# Designing a minibinder for a DUF4325 protein

A tyrosine sits in a loop of the binding site on this target, a DUF4325 domain-containing protein from Gammaproteobacteria. The site also includes a loop rich in hydrophobic residues, a cluster of hydroxyl side chains and a helix carrying both positive and negative charges.

Target sequence: MNDLIKNTHMNTVTLDFTSGDMADISLFTGRKNGRKAKQYFNVKNGDRFIFIANDYQVITSSYFLGLVGEELTTLLKKLNNINDLLLRVDFTQLNEVSQNECVRAIKRGLSENELLL

Starting minibinder, 84 residues: DEEEEDDREDRVEAVIELFLREKSAEEFLRRAERSVRRQYSPEKAKRLLKVLKRIAASMASPENKRRLVSELRRILRALFRAIQ

None of these binders has been made or assayed, so every structure and outcome is a prediction.

The binder's first helix runs past target Thr60, Ser62 and Val97, while its second meets target Tyr56 and the loop around Leu27. Each step edits the parent, meaning the best design so far.

## The two contact helices

What happens when D10S, R31Q and S35M are made together? Predicted affinity decreases. In the parent, binder Asp10 hydrogen-bonds to target Ser62 and forms a salt bridge with Arg104, binder Arg31 lies against target Ser26 and Tyr56, and binder Ser35 bonds to the target's loop backbone. The variant cannot be placed reliably, so losing these interactions is only a possible cause.

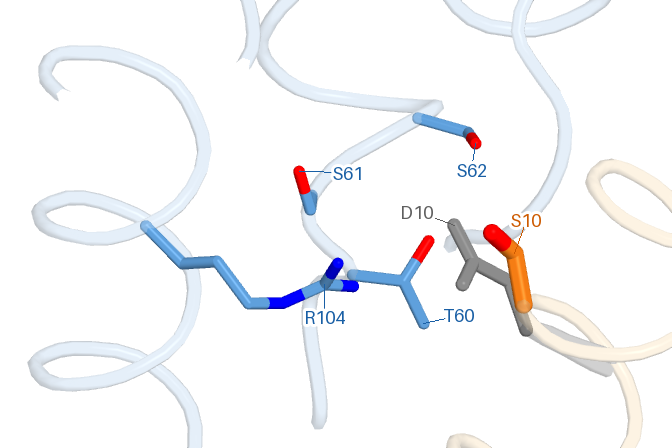
D10S is overlaid on the parent's pose, with the old side chain gray, the new one orange, and target Thr60, Ser61, Ser62 and Arg104 blue. These views use one predicted model apiece and draw its polar contacts as dashes; the text goes by what most predictions agree on, which may be fewer bonds.

How does the design respond to E3D, D6I and E17I? Predicted affinity is about the same, and the parent stays. Isoleucine could plausibly replace binder Glu17 against target Val58 and Val97, but the variant's position is too uncertain to confirm this.

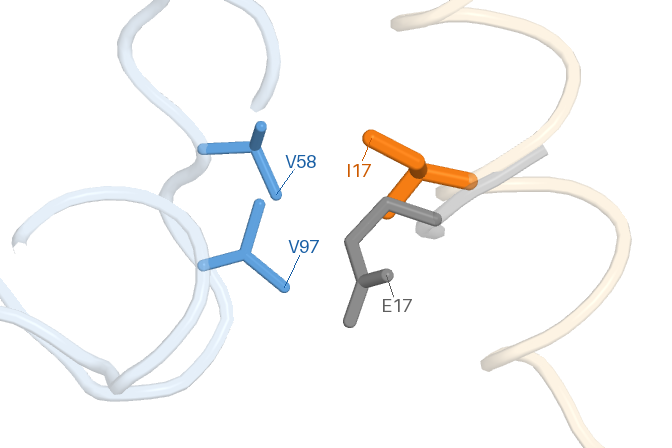
E17I is shown beside target Val58 and Val97.

What about R11L, S35F and R38V? They are expected to hurt binding. The parent's Arg11 rests on target Thr29 and its Arg38 on target Ile25. No dependable arrangement emerges for the variant, though phenylalanine, like methionine earlier, lacks the small hydroxyl that may suit binder Ser35 to the backbone of target Ser26 and Leu27.

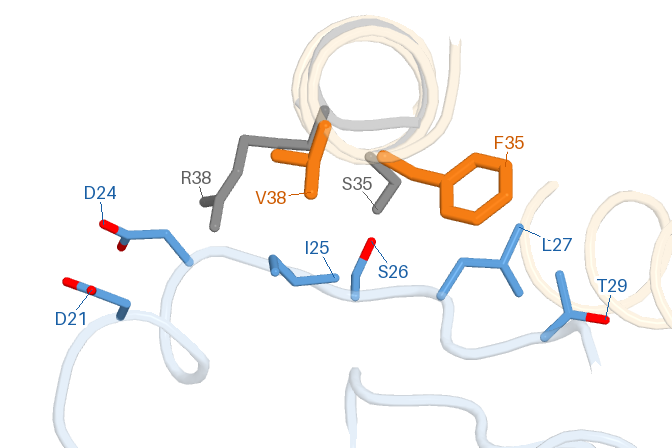
S35F and R38V appear with target Asp24, Ile25, Ser26 and Leu27.

What follows from D6R, D10E and R38F? Predicted affinity increases greatly, and this becomes the parent. Binder Glu10 keeps the links to target Ser62 and Arg104, adding a hydrogen bond to Thr60 and contact with Ser61. Binder Phe38 covers target Met22 as well as Ile25. The longer acid and the hydrophobic ring may outweigh placing binder Arg6 near target Arg104 and Arg108 and losing binder Asp7's hydrogen bonds, but no edit is isolated.

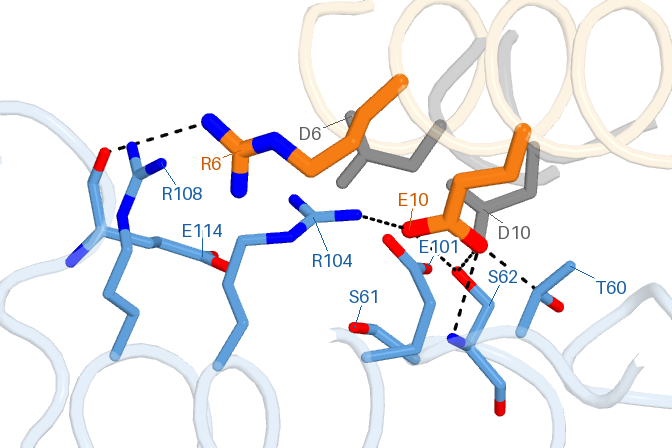
D10E and D6R are shown with target Thr60, Ser61, Ser62, Glu101, Arg104 and Arg108.

## In and around the first helix

Do V12A and L72V make a difference? They are expected to help, and both are carried forward. Neither binder position has a lasting contact with the target before or after, so the contacts do not explain the gain.

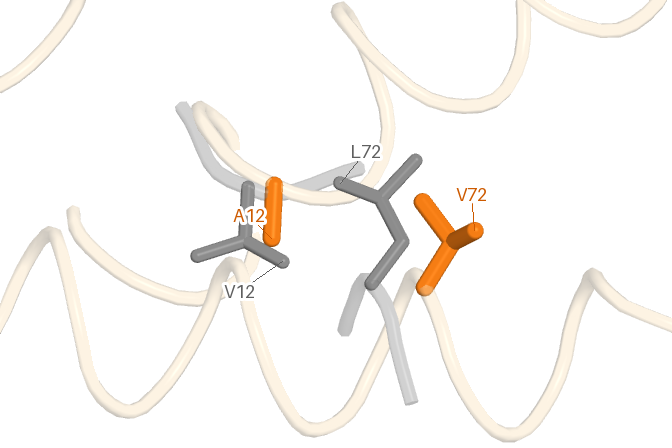
V12A and L72V are shown with no target residue close enough to draw.

What do R6Y, E17F and R21F do? Predicted affinity decreases. Binder Tyr6 hydrogen-bonds to target Arg104 but gives up the salt bridge that this parent's Arg6 makes with target Glu112. Binder Phe17 still covers the target valines, while Phe21 meets target Tyr56 and loses the bond to Asp55's backbone. The added aromatic contact may not repay the lost polar links.

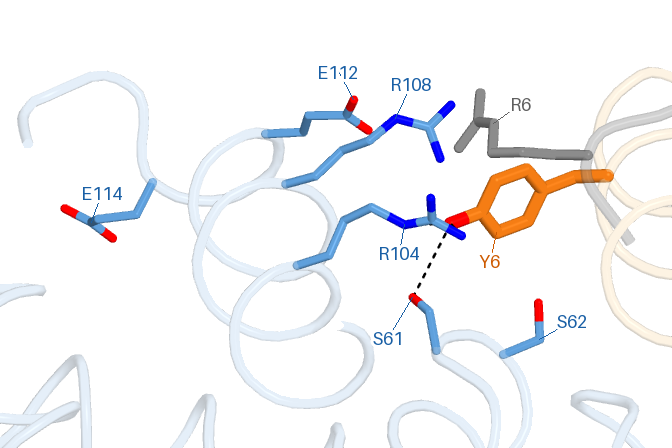
R6Y is shown near target Arg104, Arg108 and Glu112.

How do E10K and R11L fare? They are expected to hurt badly. The parent's Glu10 bonds to target Thr60, Ser62 and Arg104, and its Arg11 hydrogen-bonds to target Thr29. The variant has no trustworthy placement, but lysine would bring positive charge toward target Arg104, and leucine's side chain cannot hydrogen-bond.

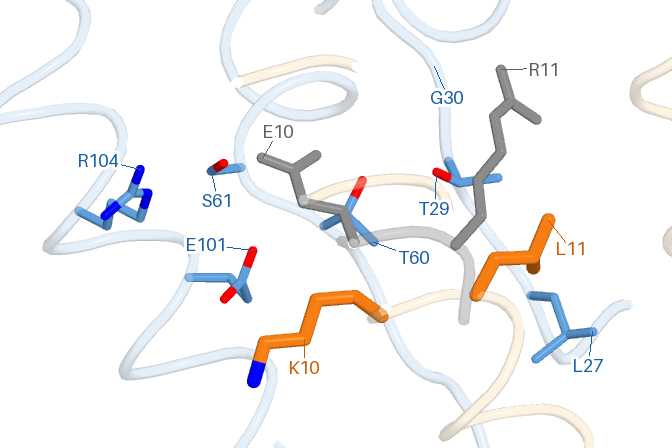
E10K and R11L appear with target Thr29, Thr60, Glu101 and Arg104.

And R6Y, L18S and R31Q? Predicted affinity decreases sharply, and the variant's contacts cannot be read with confidence. In the parent, binder Leu18 sits against target Ser26 and Leu27, and binder Arg31 against target Ser26 and Tyr56. Shorter polar replacements may leave that surface poorly covered.

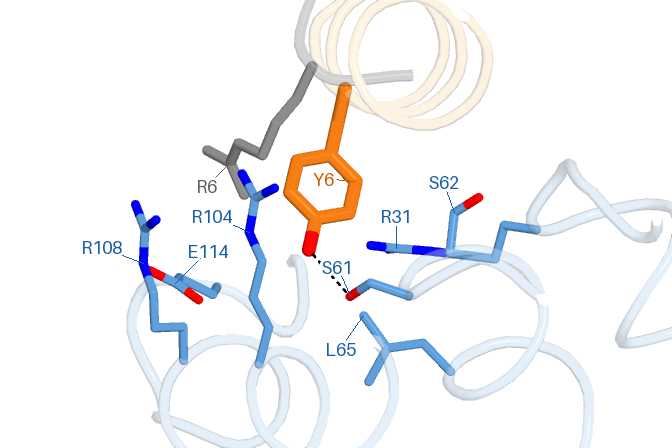
R6Y is shown with target Arg31, Ser62, Arg104 and Arg108.

## Facing the target's loops, and beyond

What comes of R11T, E22S and R31K? The combination is expected to hurt. Binder Thr11 still touches target Thr29 but loses the hydrogen bond, and binder Ser22 leaves target Tyr56, whereas Lys31 preserves the old packing. Binder Glu10 also loses its bond to target Thr60, so a weakened polar network is one possible cause.

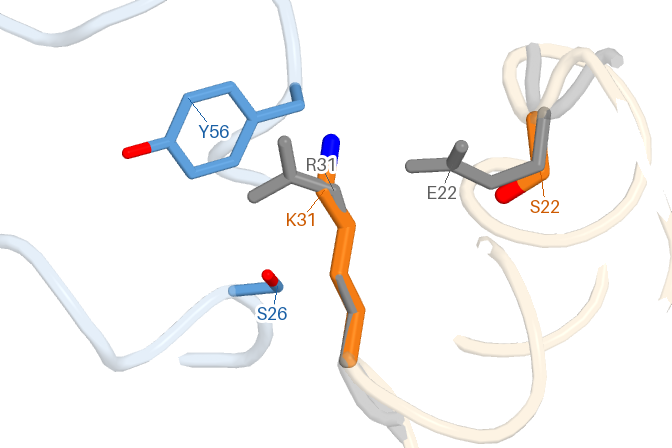
R31K and E22S are shown beside target Ser26 and Tyr56.

What is the effect of A25P and E71P? Predicted affinity holds roughly steady, and the pair is not adopted. Both binder positions lack sustained target contact with or without proline, which seems tolerated here despite its tendency to disrupt helices.

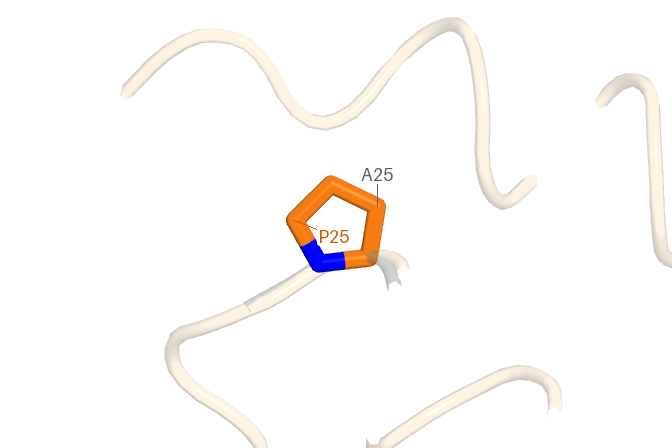
A25P is shown with no target residue within drawing range.

Where do D7H, R11L and R34S lead? To a large decrease in predicted affinity. Binder His7 gains a hydrogen bond to target Thr29 as Leu11 loses one, and binder Ser34 trades packing against target Asp24 and Ile25 for a bond to Asp24's backbone. Binder Glu10, though unedited, loses its salt bridge with target Arg104, suggesting that new local bonds can carry costs elsewhere.

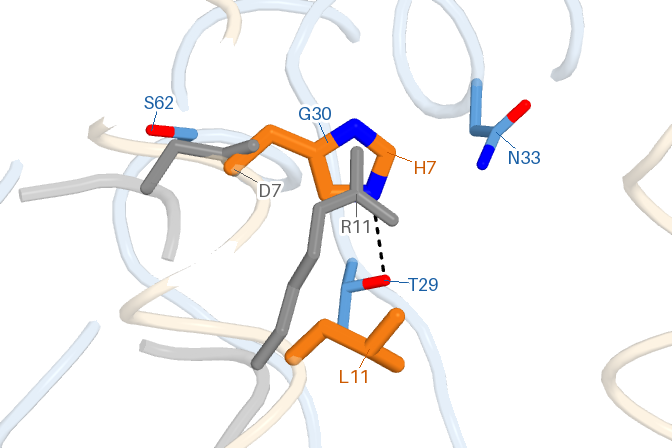
D7H and R11L appear with target Thr29, Gly30, Asn33 and Ser62.

What happens with E10M, Q39R and Y40L? They are expected to hurt severely, and the binder sits differently on the target. Binder Met10 touches target Thr60 and Glu101 without glutamate's hydrogen bonds or salt bridge. Binder Arg39 loses glutamine's bonds to target Leu27, Thr29 and Asn33, and Leu40 makes no lasting contact. Removing polar anchors from both helices may explain the shift.

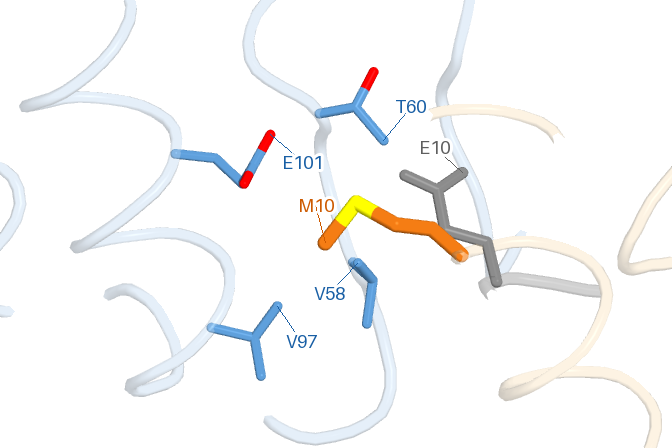
E10M is shown with target Val58, Thr60, Val97 and Glu101, with the parent overlaid on the variant's pose.

How about E17S and R31P? Predicted affinity decreases steeply. Binder Ser17 keeps target Val97 but loses Val58, binder Pro31 keeps target Ser26 but loses Tyr56, and binder Phe38 comes away from target Met22. Shorter side chains probably cover too little, and proline may also distort the second helix.

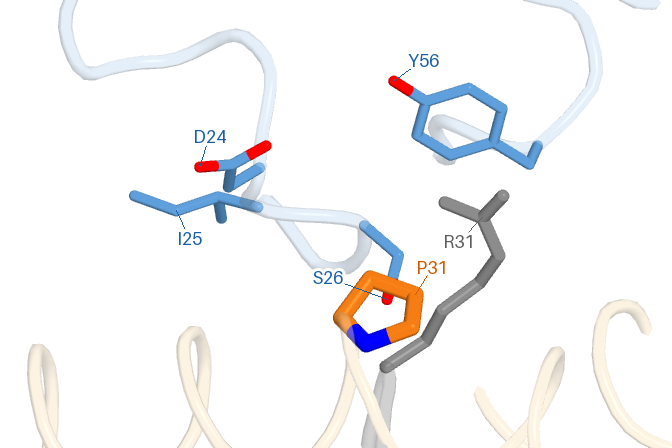
R31P is shown near target Asp24, Ile25, Ser26 and Tyr56.

## Charged and polar patches

What results from E3D, R6I and E17I? Little change in binding is expected, so the parent stays. Binder Asp3 pairs with target Arg108 in place of target Arg31. Binder Ile6 lies against target Arg108, shedding both the repulsion and the salt bridge to Glu112, and binder Ile17 keeps contact with both target valines. These exchanges may roughly cancel.

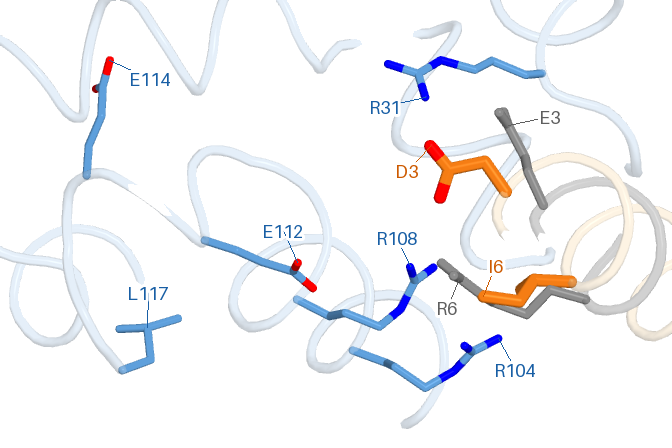
R6I and E3D appear with target Arg31, Arg104, Arg108 and Glu112.

How do E17R, E22D and Q39Y compare with the parent? Predicted affinity decreases. Binder Arg17 loses target Val58, and binder Asp22 loses target Tyr56. Binder Tyr39 presses against target Ile25 and Asn33 and retains the bond to Leu27's backbone, but not those to Thr29 and Asn33. Glutamine's amide, both donor and acceptor, may fit this polar spot better.

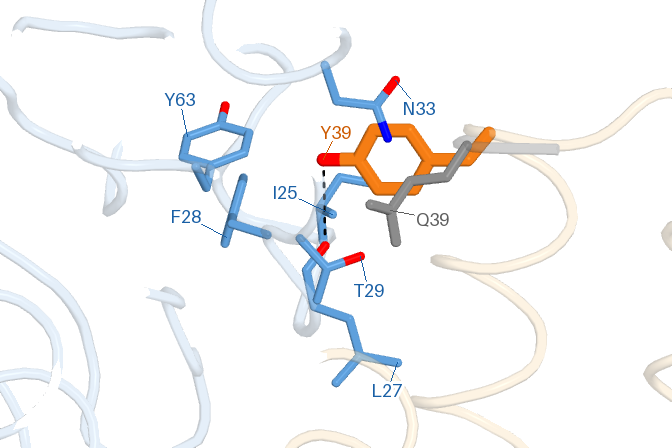
Q39Y is shown with target Ile25, Leu27, Thr29 and Asn33.

What do E10Y and E22F bring? They are expected to hurt greatly. Without a reliable model of the complex, there is no telling whether binder Phe22 meets target Tyr56. Binder Tyr10 is bulky and uncharged, and so probably cannot reproduce glutamate's fit among target Thr60, Ser62 and Arg104.

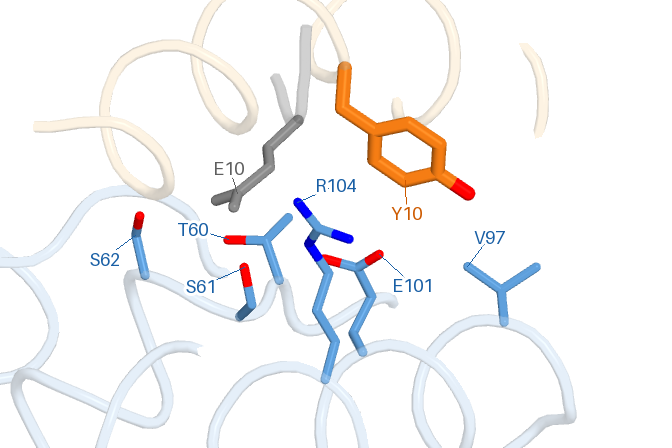
E10Y is shown among target Thr60, Ser61, Ser62, Glu101 and Arg104.

## The tyrosine edge and positions off the interface

What changes with E22A, R31K and E71P? Predicted affinity increases, and all three edits pass into the new parent. Binder Ala22 leaves target Tyr56, binder Lys31 keeps that tyrosine but loses Ser26, and Pro71 makes no steady contact. Binder Arg21 gains a salt bridge with target Asp55, perhaps freed by the removal of its acidic neighbor. That bridge also appears in several poorer variants, so it cannot be the whole explanation.

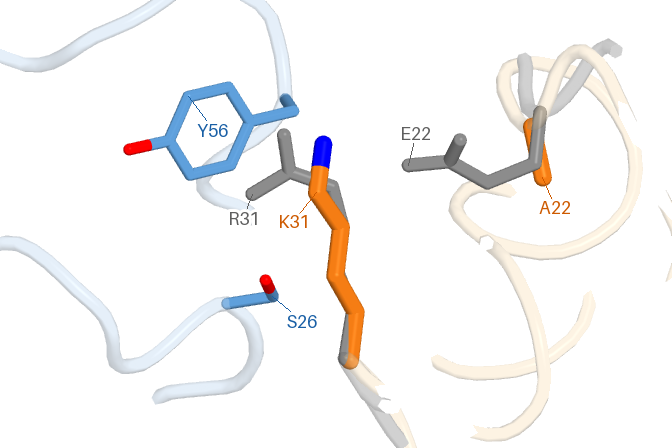
R31K and E22A are shown beside target Ser26 and Tyr56.

Do A25P and S70P alter anything? Predicted affinity is essentially unchanged, and neither edit is kept. Neither binder position engages the target steadily, before or after.

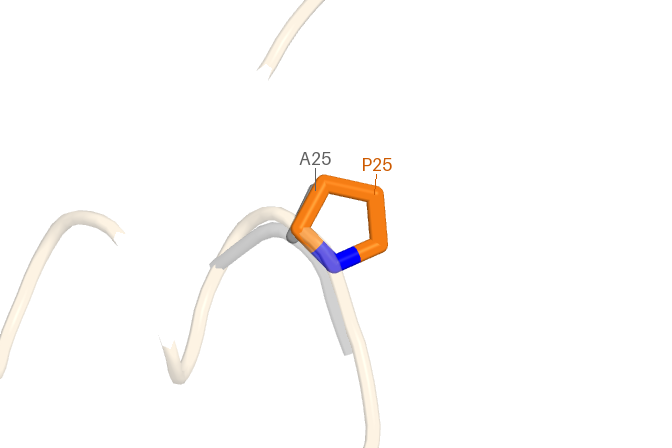
A25P is shown with no target residue near enough to include.

## What this target wants

The best design carries D6R, D10E, V12A, E22A, R31K, R38F, E71P and L72V. Its predicted binding is far better than the starting design's, and its interface is modelled with confidence.

Final sequence: DEEEERDREERAEAVIELFLRAKSAEEFLRKAERSVRFQYSPEKAKRLLKVLKRIAASMASPENKRRLVSPVRRILRALFRAIQ

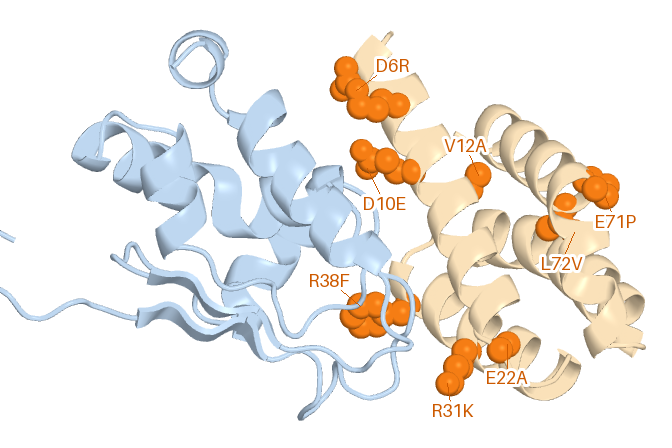
The whole final complex shows the target in pale blue and the binder in pale orange, with side chains that differ from the start as orange spheres.

The predictions favor an acid at binder position 10, with glutamate reaching target Thr60, Ser62 and Arg104 despite nearby Glu101. They also favor polar partners for the target's loops: binder Arg11 for Thr29, binder Arg21 for Asp55, binder Ser35 for the backbone of Ser26 and Leu27, and binder Gln39 for Leu27, Thr29 and Asn33.

Around these, the favored side chains supply nonpolar surface. Binder Phe38 covers target Met22 and Ile25, binder Leu18 meets target Leu27, and binder Arg34 lies along target Asp24 and Ile25. A long lysine or arginine at binder position 31 reaches target Tyr56, while glutamate or isoleucine at position 17 spans target Val58 and Val97.

The predictions disfavor removing the acid at binder position 10, replacing binder Arg11, Ser35 or Gln39, and putting serine at 17 or 18 or glutamine or proline at 31. Binder positions 3 and 6 appear more forgiving. Because every step combines edits, each of these preferences is an inference from groups of changes.